# Reading mutations in a minibinder against a Nocardia protein

The target is an alanine, arginine and proline rich protein from Nocardia, or possibly one domain of it. Its binding site lies mostly on β-strands and mixes arginines with small and hydrophobic side chains.

Target sequence: MRRACSSRADTDDHRRAREFAWQMVRIVLEVVDGRRPVAQLAARADPVVVAVVRTLRAADSAPGRSLGAGVPSRLRVMMVDGRAAEFCATYTRGDQTFAMAGRLVRDRRSGWRVQVLRLL

Starting minibinder: SSDSAKGNRKFKNVEEFKEELRKFIKQNGKLLAKSFVKELKKKGYDYDDRAALALVALVAPEEGIEVYEDN

Modelled complex:
Amino acid sequence: MRRACSSRADTDDHRRAREFAWQMVRIVLEVVDGRRPVAQLAARADPVVVAVVRTLRAADSAPGRSLGAGVPSRLRVMMVDGRAAEFCATYTRGDQTFAMAGRLVRDRRSGWRVQVLRLL
Amino acid sequence: SSDSAKGNRKFKNVEEFKEELRKFIKQNGKLLAKSFVKELKKKGYDYDDRAALALVALVAPEEGIEVYEDN
Repeated sequence: MRRACSSRADTDDHRRAREFAWQMVRIVLEVVDGRRPVAQLAARADPVVVAVVRTLRAADSAPGRSLGAGVPSRLRVMMVDGRAAEFCATYTRGDQTFAMAGRLVRDRRSGWRVQVLRLL
Repeated sequence: SSDSAKGNRKFKNVEEFKEELRKFIKQNGKLLAKSFVKELKKKGYDYDDRAALALVALVAPEEGIEVYEDN
């Protein structure tokens, strides 16, 4: 029996990156909104990403914050290679839709983390 | 205080992004993704190309809009 082809390994990497991205979109929104401790983001994100989110939370300046809680709605993940992906997500607050984008990287030992995050 | 071409502008929400997308199609006949992103920069929007292209790819299907590659 020959080994599984590289397309299966690529499909599994995409699935794992997408699962991680969904989790992180949720966590970012909850932290920015003051519903989750910053430490839970810090465990899986680069310091520059944590600093962005900490600043938005402290200033209560996230886009559309006054409209209510941010709720994830759509996600697109694009693999760069087996250890890196870019993502874009939409989320709602009240009756309006907002977006975020970023980059995920994978470490064999510690798993996925958020390397870049921008709220659009 | 200078001009909007310096890239300080942000979309208020995704609907504003979609409005720019629709304007582009009205003016150009179709959605040429890279040209649209360049047009956003000309209008002073402060986004990197990859983030803007990803958002186009995410929202265009919802609008029933075909995305064309321009070389």

All structures and binding outcomes here are computed predictions, not assay results. The binder has 71 residues, so every higher residue number below belongs to the target. The binder's fourth helix lies across the strands, while its Asn13 and Val14 meet target Gln96 to Phe98. Each trial mutates the reference, the best design so far.

## Trial 1

Where is the p.Asp48Pro, p.Val56Met variant predicted to land relative to the reference?

Result: Above it. Loop residue Asp48 only grazes target Arg118, whereas proline packs against it and may also stiffen the loop. Position 56 has no lasting target contact either way, but the two effects cannot be separated. Both mutations are kept.

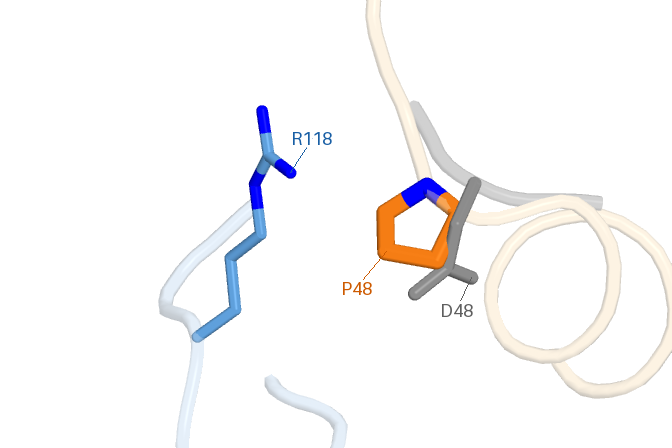
p.Asp48Pro beside target Arg118, with the old side chain gray, the new one orange and target residues blue. Dashes in these pictures mark polar contacts in a single prediction; the text goes by what most predictions agree on, which may be fewer bonds.

## Trial 2

Is the p.Glu39Phe variant a stronger or weaker predicted binder than the reference?

Result: Neither, about on par. Neither the acid nor the aromatic ring engages the target from this spot in helix 3. Glu39 stays.

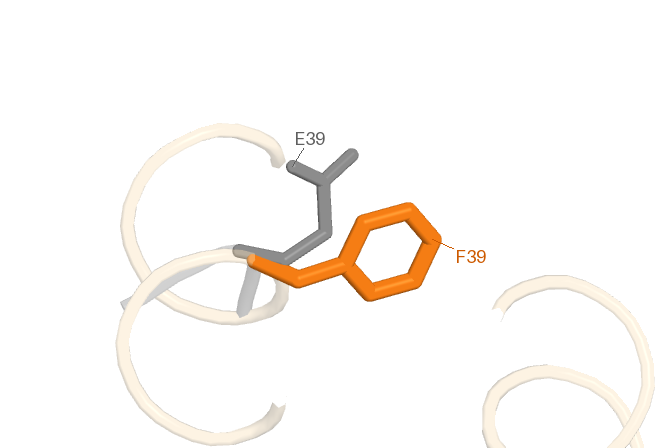
p.Glu39Phe, with no target residue near enough to draw.

## Trial 3

Is the p.Pro61Glu variant expected to bind less well than the reference?

Result: No, better. Pro61 makes no steady target contact, while glutamate forms a salt bridge with target Arg76. Removing proline may also steady helix 4. Elsewhere, binder Glu15 gains hydrogen bonds to target Thr97, and Asp46 loses its backbone bond to Arg118. Glu61 is carried forward.

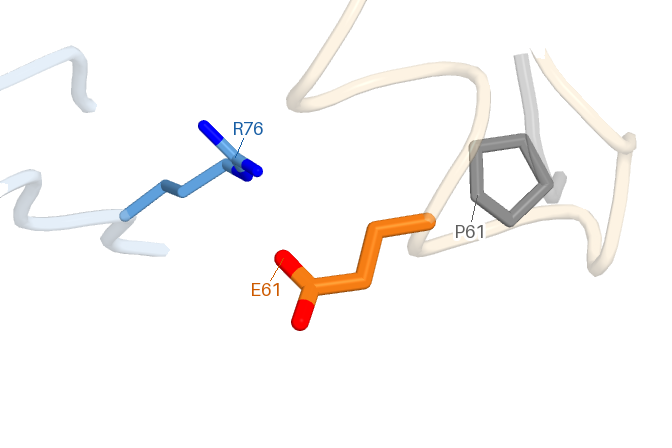
p.Pro61Glu with target Arg76.

## Trial 4

Where do the predictions place the p.Lys12Arg, p.Ala51Arg variant relative to the reference?

Result: Far below it. Arg12 gives up light contact with target Gln96 and Phe98. Arg51 pairs with target Glu86, but the binder shifts, breaking the hydrogen bonds from Asn13 to Gln96 and from Val14 to Thr97. Arginine may be too long for position 51, though either mutation could be responsible. Neither is kept.

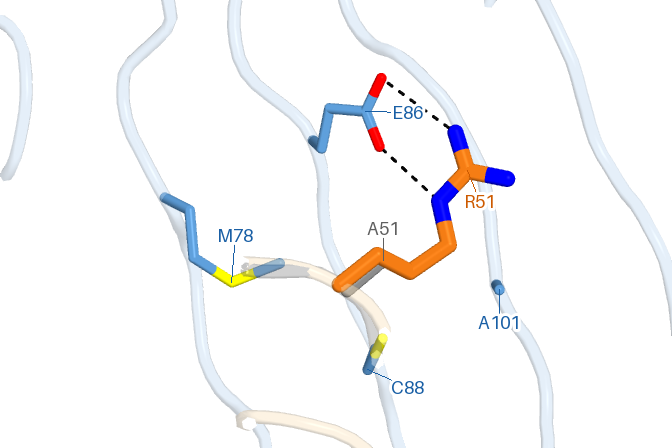
p.Ala51Arg near target Met78, Glu86, Cys88 and Ala101, with the old binder laid onto the new pose.

## Trial 5

Does p.Leu58Asp make a stronger or weaker predicted binder than the reference?

Result: Much weaker. From helix 4, Leu58 covers target Arg74 to Arg76 and Cys88 to Thr90. Aspartate forms salt bridges with both arginines instead, and the binder moves. Charge pairing apparently cannot replace this broad nonpolar packing, so leucine stays.

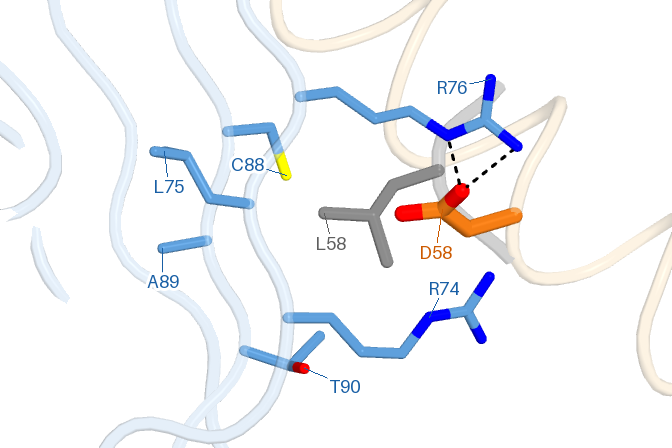
p.Leu58Asp among target Arg74 to Arg76 and Cys88 to Thr90.

## Trial 6

Is the p.Ala52Leu variant predicted to bind less well than the reference?

Result: No, better. Leucine brushes target Leu120, where alanine has no steady contact. Binder Ala51 now packs against Leu120 and Asp46 regains its bond to Arg118, although Glu15 lets go of Thr97. The benefit may be indirect, through better seating of helix 4. Leu52 joins the reference.

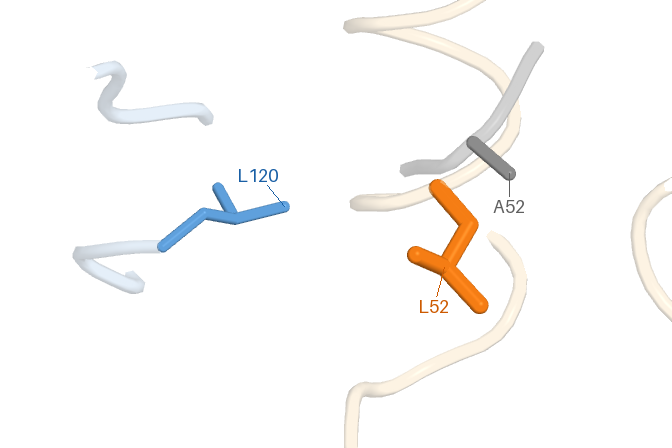
p.Ala52Leu with target Leu120.

## Trial 7

Where is the p.Arg9Lys variant expected to land relative to the reference?

Result: On par. This loop position keeps its positive charge, and neither side chain holds on to the target. Arg9 remains.

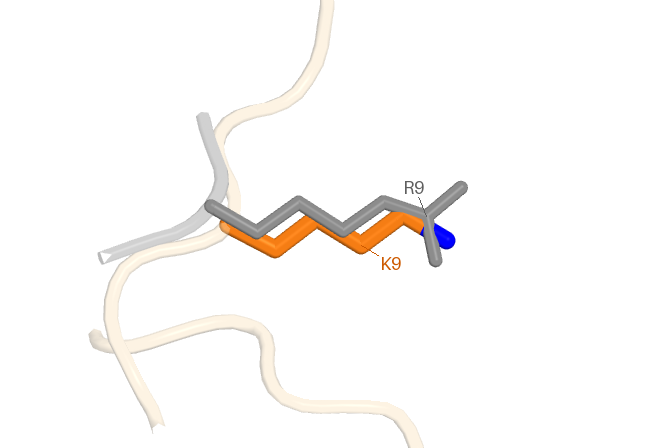
p.Arg9Lys, with no target residue close enough to show.

## Trial 8

Is the p.Val14Phe, p.Glu62Asp variant modelled as a stronger or weaker binder than the reference?

Result: Far weaker. Val14, in helix 2, packs against target Thr97 to Ala99 and bonds backbone to backbone with Thr97. Phenylalanine also reaches Leu120, but the binder is displaced, losing that bond and Asn13's contacts. Asp62 keeps the salt bridge to target Arg74 without the packing. Bulk at 14 is a plausible cause, though not isolated here. Both are dropped.

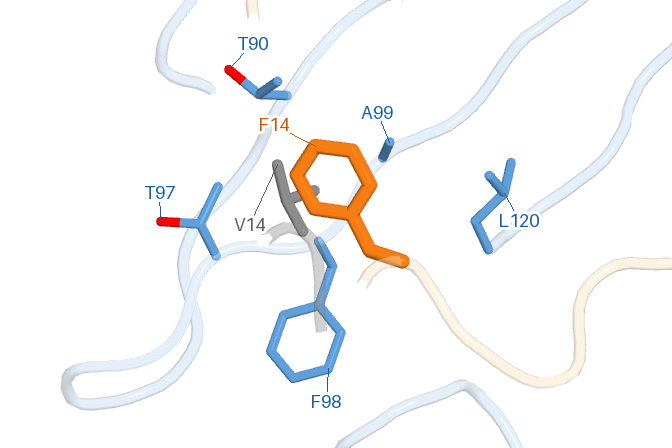
p.Val14Phe with target Thr90, Thr97 to Ala99 and Leu120.

## Trial 9

Is the p.Ala51Phe, p.Ala57Phe variant computed to bind less well than the reference?

Result: Yes, less well. In helix 4, Phe51 retains alanine's contacts with target Arg118 and Leu120 and adds Ala101, while position 57 rests against Arg76 either way. The contacts show no obvious penalty, though a ring may crowd the interface. Both alanines stay.

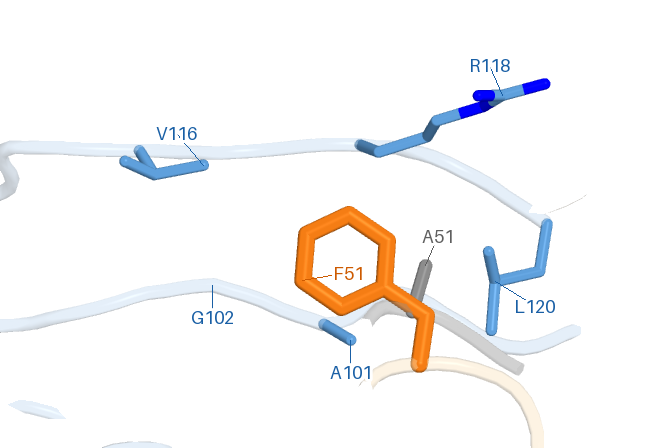
p.Ala51Phe with target Ala101, Gly102, Val116, Arg118 and Leu120.

## Trial 10

Where does the p.Leu55Ile variant land in the predictions, relative to the reference?

Result: Far below it. Both isomers pack against target Cys88 and Ala99, and isoleucine picks up Leu120 as binder Ala51 loses it. These small changes hardly explain the drop. Isoleucine's branching next to the backbone may fit helix 4 poorly. Leu55 is retained.

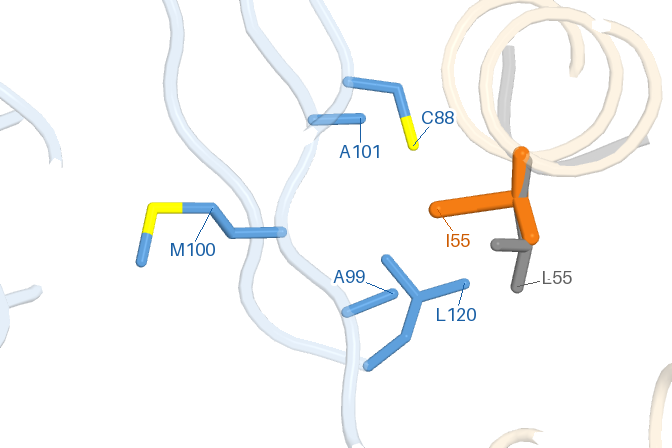
p.Leu55Ile with target Cys88, Ala99 to Ala101 and Leu120.

## Trial 11

Is the p.Arg50Lys variant a stronger or weaker predicted binder than the reference?

Result: Neither, about level. Lysine adds a salt bridge from helix 4 to target Glu86 but, like arginine, sits near the positive Arg103, which may limit any gain. Arg50 stays.

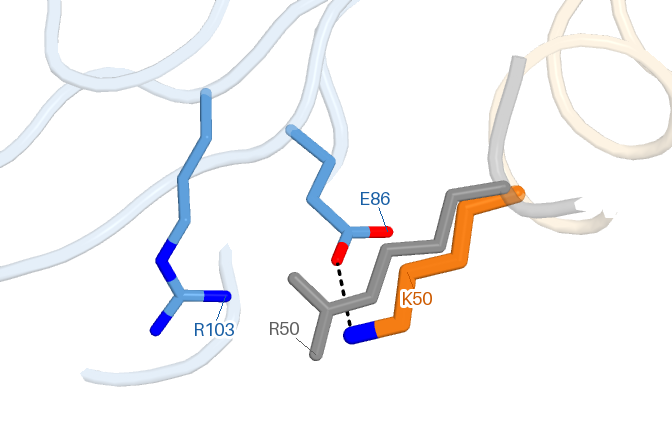
p.Arg50Lys with target Glu86 and Arg103.

## Trial 12

Is the p.Ala57Phe, p.Glu66Asp variant expected to bind less well than the reference?

Result: No, about as well. Phe57 lies against target Arg76 as alanine does, and loop position 66 remains off the interface. This tolerance points to Phe51 as the likelier problem in trial 9. Neither mutation is adopted.

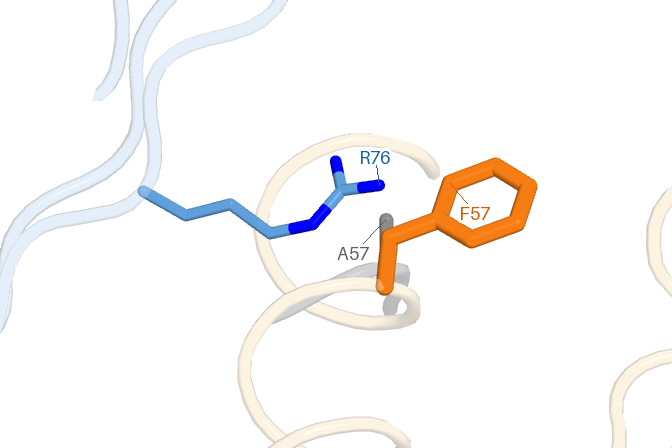
p.Ala57Phe with target Arg76.

## Trial 13

Where is the p.Tyr47Arg, p.Glu61Ser variant predicted to land relative to the reference?

Result: Far below it. Loop residue Tyr47 packs against target Leu120, which arginine only skims. Serine loses Glu61's packing and salt bridge with target Arg76, and Asp46's bond to Arg118 also disappears. Either mutation could matter, and both are discarded.

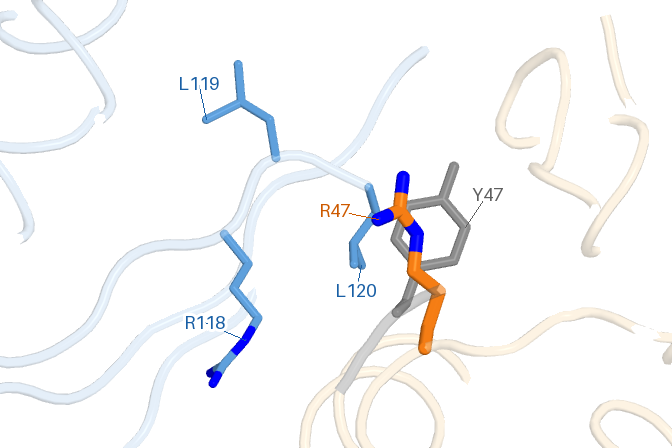
p.Tyr47Arg with target Arg118, Leu119 and Leu120.

## Trial 14

Does p.Glu62Tyr give stronger or weaker computed binding than the reference?

Result: Neither, about the same. Tyrosine keeps this helix 4 position packed against target Arg74 without the salt bridge, suggesting that the charge is dispensable. Glu62 remains.

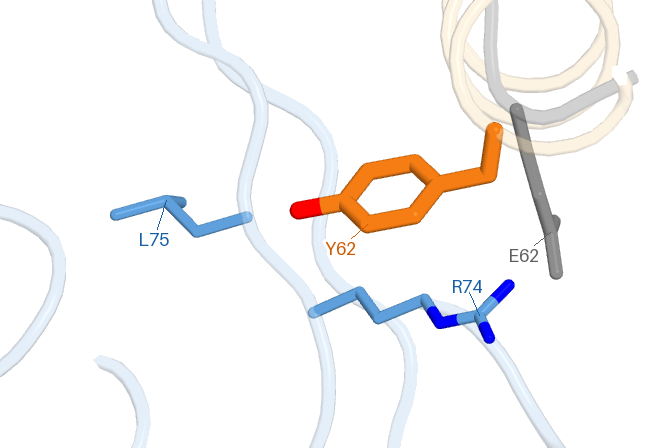
p.Glu62Tyr with target Arg74 and Leu75.

## Trial 15

Is the p.Asp46Glu variant predicted to bind less well than the reference?

Result: No, about as well. The loop loses its backbone hydrogen bond to target Arg118, but neighbouring Tyr47 gains packing there, perhaps compensating. Asp46 stays.

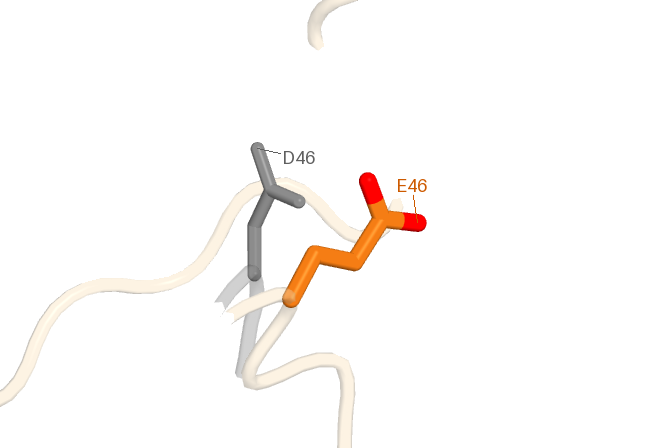
p.Asp46Glu, with no target residue within drawing range.

## Trial 16

Where do the predictions put the p.Val14Trp variant relative to the reference?

Result: Far below it. Like phenylalanine, tryptophan reaches target Leu120 while the binder shifts, losing the backbone bond to Thr97 and Asn13's hold on Gln96 and Phe98. A single mutation now produces this pattern, supporting the inference that position 14 cannot accommodate a large ring. Valine is retained.

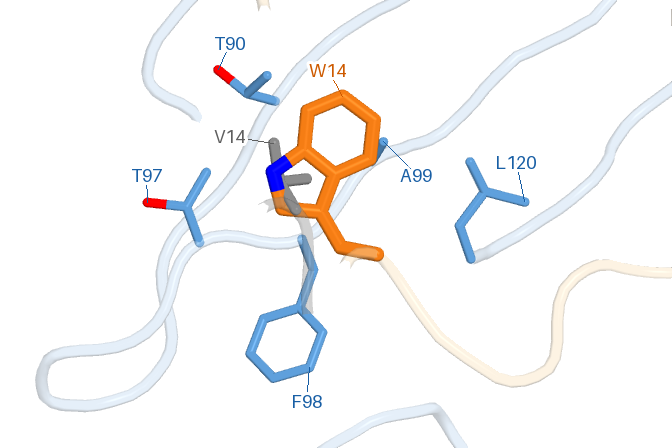
p.Val14Trp with target Thr90, Thr97 to Ala99 and Leu120.

## Trial 17

Is the p.Gln27Glu variant a stronger or weaker predicted binder than the reference?

Result: Neither, roughly equal. The added charge falls on a part of helix 2 with no lasting target contact before or after. Gln27 stays.

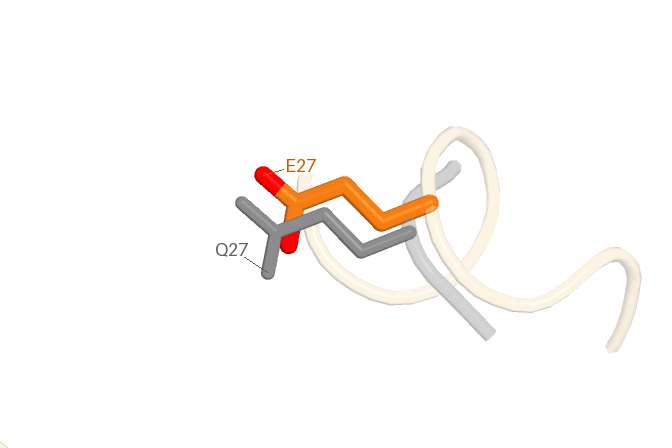
p.Gln27Glu, with no target residue near enough to appear.

## Trial 18

Is the p.Lys6Ser, p.Asp46Arg variant expected to bind less well than the reference?

Result: No, about as well. Position 6, in helix 1, stays clear of the target. Arg46 preserves the hydrogen bond to target Arg118 despite the charge reversal, presumably because that bond uses the binder's backbone. The reference is unchanged.

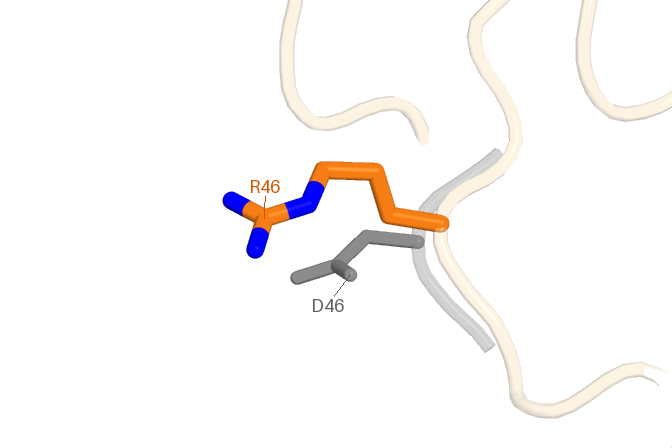
p.Asp46Arg, with no target residue close enough to draw.

## The best design and what the target favors

The best design is that of trial 6, carrying p.Asp48Pro, p.Ala52Leu, p.Val56Met and p.Pro61Glu. It is predicted to bind far better than the start, with a confidently modelled interface.

Final sequence: SSDSAKGNRKFKNVEEFKEELRKFIKQNGKLLAKSFVKELKKKGYDYPDRALLALMALVAEEEGIEVYEDN

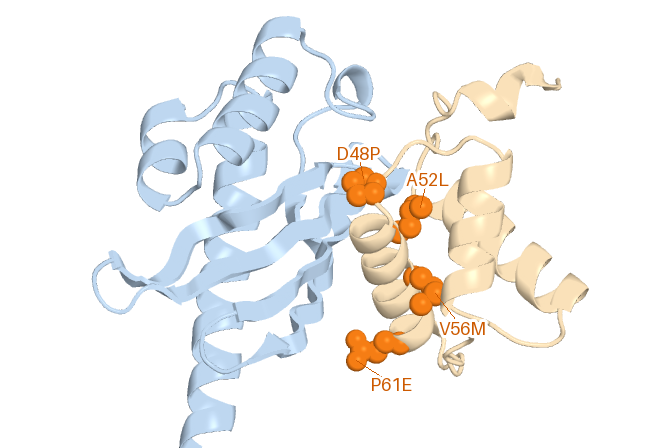
The final complex, with the target pale blue, the binder pale orange and side chains that differ from the start as orange spheres.

The predictions favor a helix with a nonpolar centre: Leu55 over target Cys88 and Ala99, and Leu58 over Arg76 and Cys88 to Thr90. Shape appears to matter as well as polarity, since isoleucine at 55 and aspartate at 58 both fare far worse. Beside this centre, they favor leucine at 52 and glutamate at 61, the latter paired with target Arg76. Position 62 can meet Arg74 with either glutamate or tyrosine.

Outside that helix, the favored design has a compact valine at 14, bonded through its backbone to target Thr97, with Asn13 bonded to Gln96. Binder Tyr47 and Pro48 pack against Leu120 and Arg118, though neither position is tested alone.

The predictions argue against large rings at 14 and, less certainly, against replacing the small Ala51 with anything bulky. Positions 46, 50 and 57 appear more forgiving. Extra salt bridges or packing do not pay off in any variant that shifts the binder from its seat on the strands.